Biochemist: The target is a GNAT family N-acetyltransferase from Nonomuraea, possibly just one domain of it, and the binder is a 76-residue minibinder.

Target: MRQVIAMLEGLRDSAEFTWMSLAATPGTAPGTAPSTVPPSEVGWLDGDAEPEIKALLAGDAPSSYAVPGASGVRRWAGVRVGDELAAVAADAWSAPSVGLLAGVATAARFRGRGLAERVCGWMSSQLVAAHGRAALMVDDVNTAAIKVYERIGYRRLPVLACHVAAPGRHVTAT

Starting binder: MRRFELDSPFSSKFEKAKEKLTERVDDVLEKLGLGYSYAIYEAEGKLRLILFDEESAEEVVAIAKSMRKYGFFRFR

Structure prediction before any mutation:
């Protein structure tokens, strides 16, 4: 794909993401740390959770395109540790034939406990059940998240997006 | 090699530029002997190109149409 971009004058590789796809129900993630407050079950969050979701995204995934109340962001799943919302994921812009996982965030103090994997695995199971498959986009540099998605059963598909730059008069079309 | 059309309310502004880019992409794919699929679309007042293979085509196009339906269209 980059060979094509190199031969097209005025194009730039603007995509630093990986497309990942899942066509089978995820396996069960292993649980548990007994010496801390145990996390809740993963489940759908209601509208009362929107302020907590926004706060989590602002602190831990500020570049997320999926935010509560945005058009096409249908619903949120999450897990709590005590009263705190610890990790979330969104069902956003899902098509009839493929569900889209977006808006993944884990609070910094709760990282390293497998909570993102639990939320994303649960949501991916819901999307596969509803749509037959699930997909997501993840930054190429986010190797930790890519490993989580691979453990759930996602695999990478070749997709490349780019911008058309205007080469004349220092005008930029980014 | 397939070109997919993603409807855009701003496409008339870039119609000639889209046609020129389409011809150029087709020429390059033919010269390289590559079977990639693609779409050319308008987002945020700019022309964009997305390349994908046959395996990813159906789901990428389906998500792109869903995003456009909701007034959101980004692959970053």
């Amino acid at each position: 794909m980059r060979q094509v971009i190199a031969m097209l004058e005025g194009l730039r590789d603007s995509a630093e993401f990986t497309w990942m796809s899942l066509a089978a129900t995820p396996g069960t993630a292993p649980g548990t740390a007994p010496s801390t407050v145990p996390p809740s079950e993963v489940g759908w969050l209601d509208g009362d959770a929107e302020p907590e979701i926004k706060a989590l995204l602002a602190g831990d995934a500020p570049s997320s395109y999926a935010v509560p109340g945005a058009s096409g962001v249908r619903r949120w799943a999450g897990v709590r540790v005590g009263d705190e919302l610890a990790a979330v994921a969104a069902d956003a812009w899902s098509a009839p034939s493929v569900g889209l996982l977006a808006g993944v965030a884990t609070a910094a103090r709760f990282r390293g406990r497998g909570l993102a994997e639990r939320v994303c695995g649960w949501m991916s199971s819901q999307l596969v059940a509803a749509h037959g498959r699930a997909a997501l986009m993840v930054d190429d540099v986010n190797t930790a998240a890519i490993k989580v998605y691979e453990r759930i059963g996602y695999r990478r598909l070749p997709v490349l997006a780019c911008h058309v730059a205007a080469p004349g008069r220092h005008v930029t079309a980014t | 090699m397939r070109r997919f059309e993603l409807d855009s309310p701003f496409s008339s502004k870039f119609e000639k530029a889209k046609e020129k880019l389409t011809e150029r992409v087709d020429d390059v794919l033919e010269k390289l002997g590559l079977g990639y699929s693609y779409a050319i679309y308008e987002a945020e007042g700019k022309l964009r190109l997305i390349l994908f293979d046959e395996e990813s085509a159906e789901e990428v196009v389906a998500i792109a149409k869903s995003m456009r339906k909701y007034g959101f269209f980004r692959f970053r």

What is the site like?

Structural biologist: Everything we say about structures and binding is computed, with none of it measured. The binder's second strand pairs with the target strand from L160 to V164. Its first helix lies against the target's V4, M7 and L8, while its second covers a largely hydrophobic surface around W19, W93 and V98.

Biochemist: What does the mutation Y36I do?

Structural biologist: Y36, in the binder's first strand, rests against the target's M1 and V4 and hydrogen-bonds to the M1 backbone. Predicted binding is essentially unchanged, so the starting design remains the current lead. Isoleucine keeps only the packing on M1, suggesting that the hydrogen bond is dispensable.

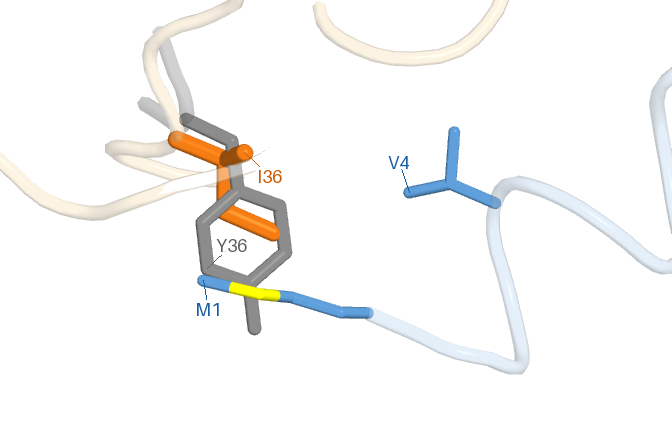
Y36I beside target M1 and V4, with the old side chain gray, the new one orange and target residues blue. In every panel, a dashed line is a polar contact in that particular model; only those that persist from model to model count as bonds in the text.

Biochemist: What about L51N/E55W?

Structural biologist: The binder's L51 pairs its backbone with target L160 and nestles against M1, V4 and I5. E55, in the second helix, touches L157 and forms a salt bridge with R155. The pair is predicted to bind far worse and is dropped. No reliable binding arrangement emerges, so new contacts are unknown. A polar amide among hydrophobic residues could be responsible, as could the bulky tryptophan replacing a charge.

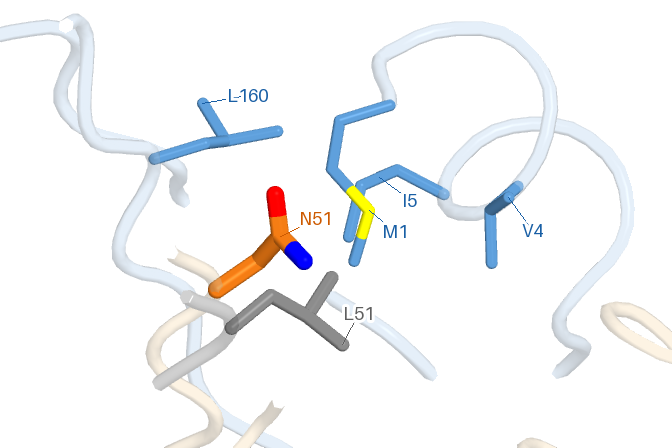
L51N with target M1, V4, I5 and L160.

Biochemist: And K46P/D53F, both in the pairing strand?

Structural biologist: K46 has no stable contact with the target, and D53 lies against its P158. This step ranks lower and is not kept. Proline grazes V164 and phenylalanine still meets P158, but the binder's I50 loses V159 and A161, and L51 loses I5. Either mutation might be disturbing how the strand sits.

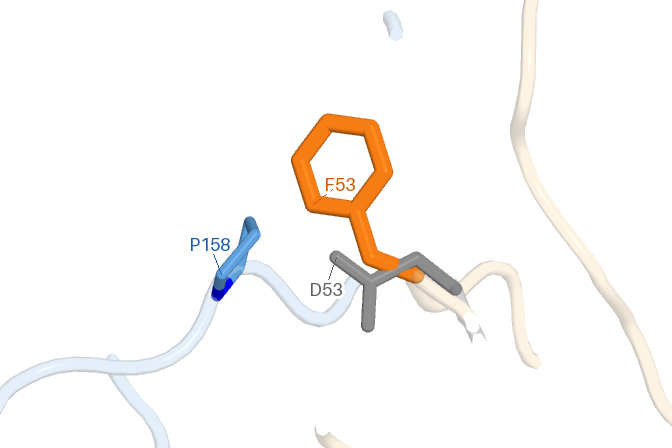
D53F with target P158.

Biochemist: How does R48Y/A62D fare?

Structural biologist: R48, in the pairing strand, leans on target H163, while A62, in the second helix, only brushes A95, S97 and V98. The pair is predicted to improve binding and becomes the current lead. Tyrosine stays against H163, and aspartate gains a hydrogen bond to S97. Both an aromatic ring beside histidine and an acceptor for the serine hydroxyl make chemical sense, but their effects cannot be separated.

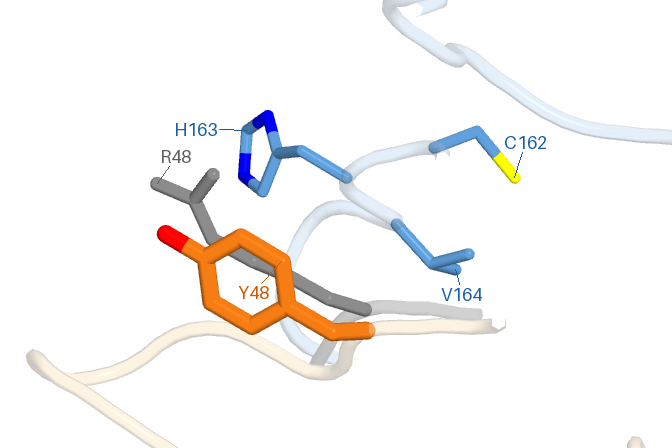
R48Y with target C162, H163 and V164.

Biochemist: What happens with D53P/E58G?

Structural biologist: D53 sits against target P158 at the end of the pairing strand, and E58, in the second helix, has no lasting target contact. The design ranks higher, so both mutations are carried forward. Proline keeps the P158 contact, glycine adds none, and the binder's S56, S66 and Y70 each give up an interaction. The contacts do not explain the gain, though a change in local backbone shape might.

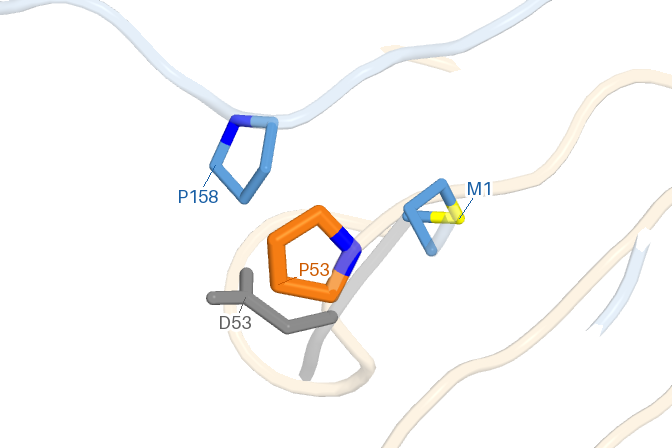
D53P with target M1 and P158.

Biochemist: What do you see for L49M/F52Y?

Structural biologist: In that same strand, L49 meets target C162 through both backbone hydrogen bonding and packing, while F52 skims M1, P158 and V159. The modelled interface deteriorates, and the current lead stands. Methionine retains C162 and reaches L11, and tyrosine remains marginal. Elsewhere, the binder's L32, Y36 and I50 lose interactions with V4, M1 and V159, respectively, perhaps because one of the longer side chains shifts the fit.

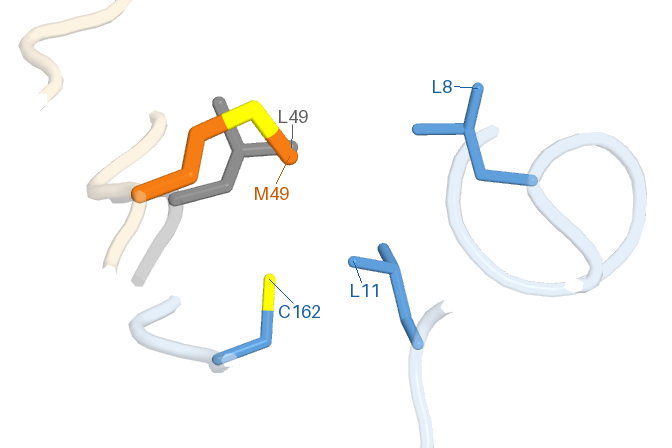
L49M with target L8, L11 and C162.

Biochemist: And S37A?

Structural biologist: S37, in the binder's first strand, makes no consistent target contact. It ranks about level with the current lead and is not adopted. Alanine makes no contact either, so the hydroxyl appears to matter little.

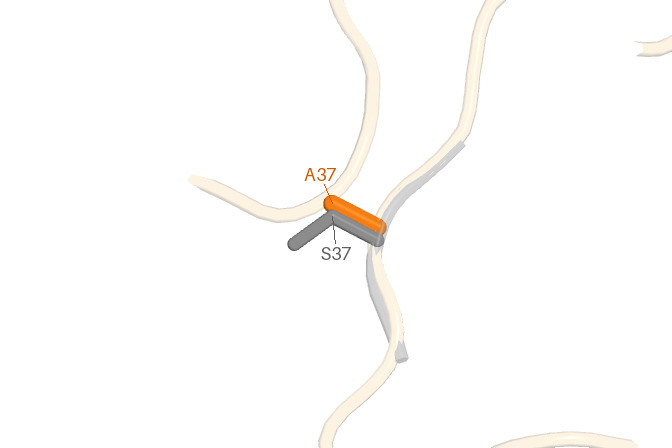
S37A, with no target residue near enough to be drawn.

Biochemist: What does K46E do?

Structural biologist: In the current lead, K46 only just reaches target H163. The mutant is predicted to bind better and takes over as the lead. Glutamate packs against H163 and hydrogen-bonds to it, although the binder's R24 loses its contact with L8. A carboxylate is probably a better partner than lysine for a histidine that can donate a hydrogen bond.

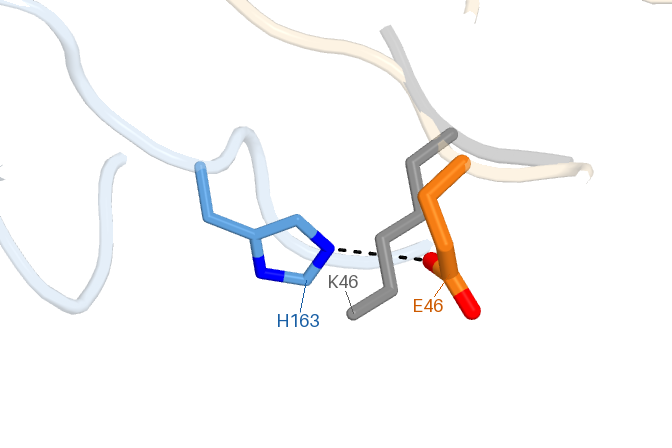
K46E with target H163.

Biochemist: How about F52V?

Structural biologist: The binder's F52 now rests on target V159. This mutation is predicted to impair binding, so phenylalanine stays. Valine still touches V159, but the binder's Y36 loses V4. The large ring may help support neighbouring parts of the binder.

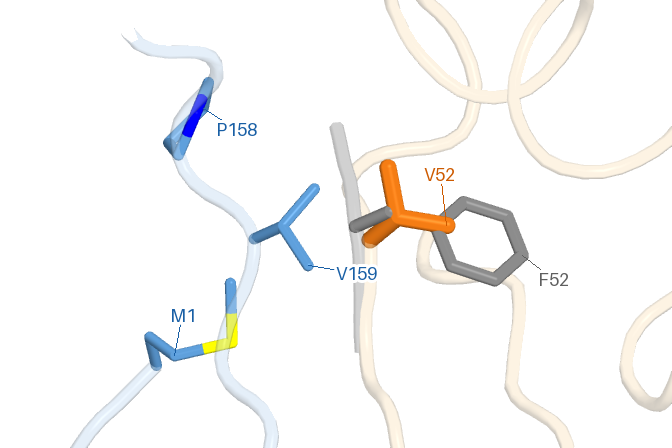
F52V with target M1, P158 and V159.

Biochemist: And Y70F, in the second helix?

Structural biologist: Y70 lies against the target's S71, G72 and W93. The ranking hardly moves, and the current lead is retained. Phenylalanine makes the same contacts, which suggests that the ring does the work without needing the hydroxyl.

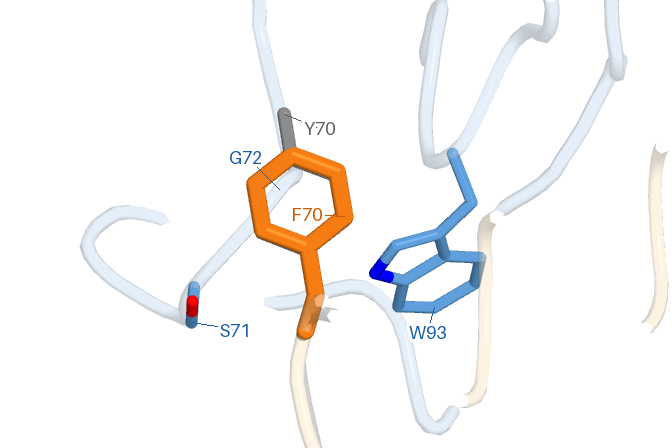
Y70F with target S71, G72 and W93.

Biochemist: What about S66V, a turn earlier?

Structural biologist: S66 hydrogen-bonds to the backbone of target W93. The mutant ranks lower and is set aside. Valine packs against W93, S94 and A95 but cannot make that bond, and the binder's R76 loses F17. The added packing apparently fails to compensate for the hydroxyl.

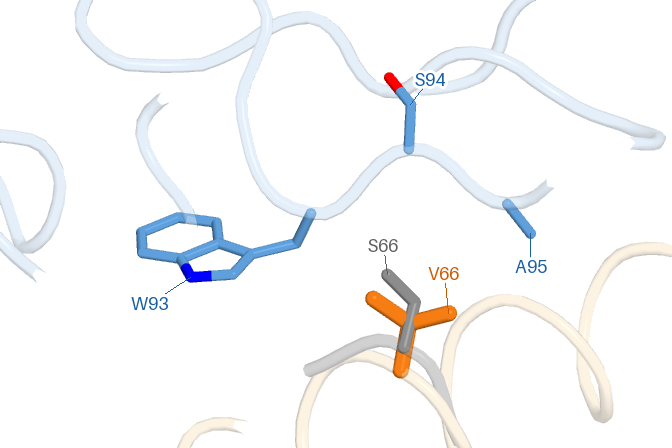
S66V with target W93, S94 and A95.

Biochemist: Suppose the step is L32E/S66V?

Structural biologist: L32, in the binder's first helix, covers target Q3, V4 and M7, and S66 has its bond to W93. The combination is predicted to bind worse and is discarded. Valine behaves as before, glutamate touches only M7, and the binder's V28 and L51 both lose V4. A charge seems ill-suited to that hydrophobic patch, but S66V ranks lower by itself, so the cost of L32E is uncertain.

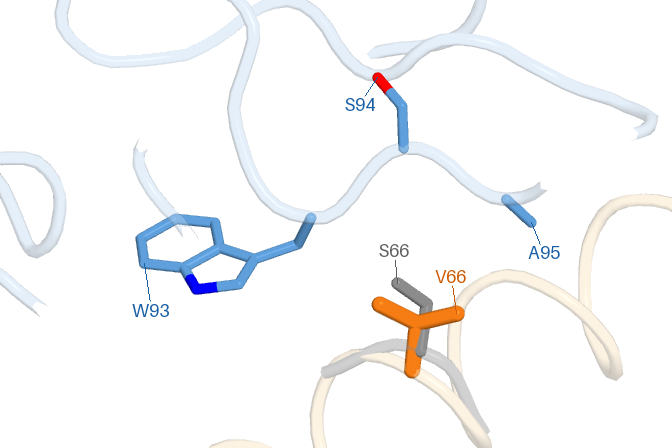
S66V with target W93, S94 and A95.

Biochemist: What comes of K69R/Y70F?

Structural biologist: The binder's K69 has no regular target partner, and its neighbour Y70 sits on S71, G72 and W93. The modelled interface is about as good as before, and neither mutation is kept. Arginine finds no partner, and phenylalanine preserves the ring's contacts. Since Y70F alone is neutral, K69R probably is too.

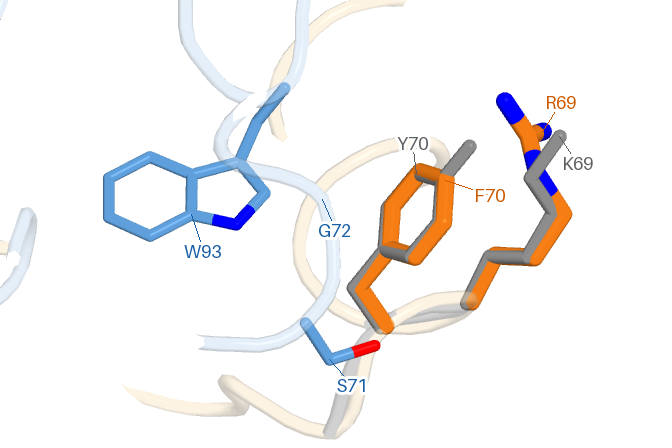
K69R/Y70F with target S71, G72 and W93.

Biochemist: And L29A/E59I?

Structural biologist: L29, in the first helix, touches target V4. E59, in the second, hydrogen-bonds to W19 and S21, packs against V98 and R133, and forms a salt bridge with R133. This design ranks far lower, leaving the current lead in place. Alanine no longer reaches V4, and isoleucine keeps only the packing on R133. Losing the polar network is a plausible cause, though the lost leucine contact may contribute.

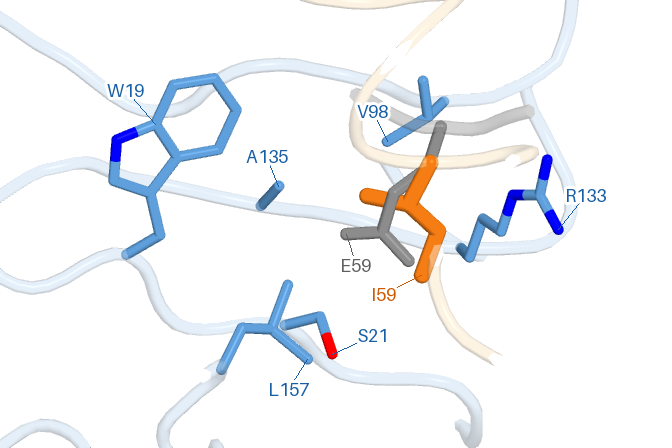
E59I with target W19, S21, V98, R133, A135 and L157.

Biochemist: What about F14R/L49K?

Structural biologist: F14, in a binder loop, rests on target P167, while L49 touches L11 and pairs with the C162 backbone. The step is predicted to impair binding severely and is rejected. Arginine loses P167, and lysine keeps the backbone bond but loses L11. Both put a charge where hydrophobic packing was, so either could be costly.

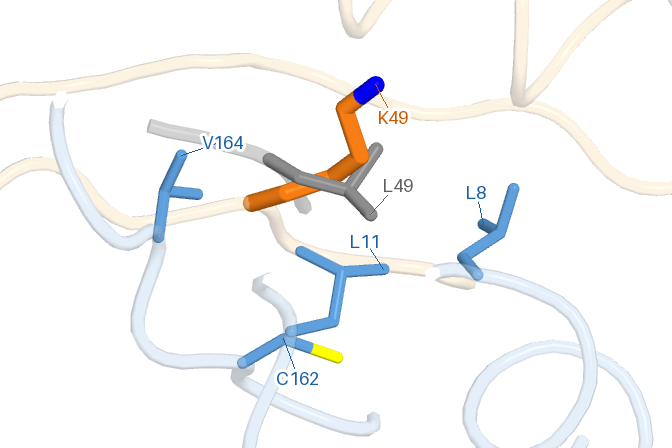
L49K with target L8, L11, C162 and V164.

Biochemist: Which design is best overall?

Structural biologist: The one carrying K46E/R48Y/D53P/E58G/A62D. It ranks far higher than the start, and its interface is predicted with confidence.

Final binder: MRRFELDSPFSSKFEKAKEKLTERVDDVLEKLGLGYSYAIYEAEGELYLILFPEESAGEVVDIAKSMRKYGFFRFR

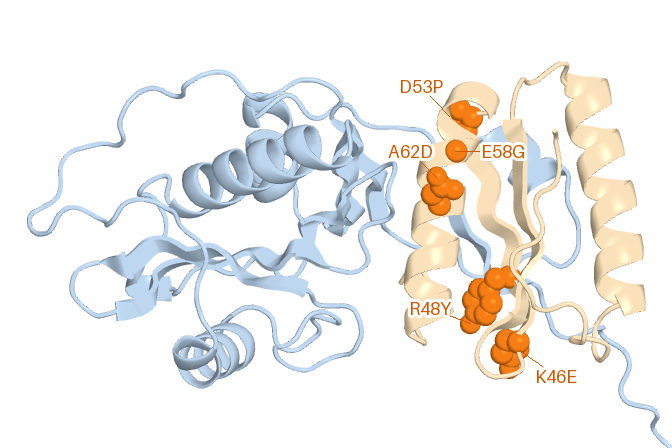
The whole final complex, with the target pale blue, the binder pale orange and side chains that differ from the start as orange spheres.

Biochemist: So what does this target want from a binder?

Structural biologist: The predictions favor a strand whose L47, L49 and L51 pair with target V164, C162 and L160, flanked by hydrophobic helix faces. The binder's V28, L29 and L32 cover the patch around target V4, while I63, M67, Y70, F72 and F75 cover the surface around W19 and W93. Either tyrosine or phenylalanine serves at binder position 70.

They also favor well-placed polar groups: glutamate at 46 for target H163, serine at 66 for the W93 backbone, and probably glutamate at 59 for W19, S21 and R133. Y48 with D62, and P53 with G58, have support only as pairs. Avoid valine at 52 or 66. On the less certain evidence of paired mutations, also avoid polar or charged side chains at 14, 32, 49 and 51.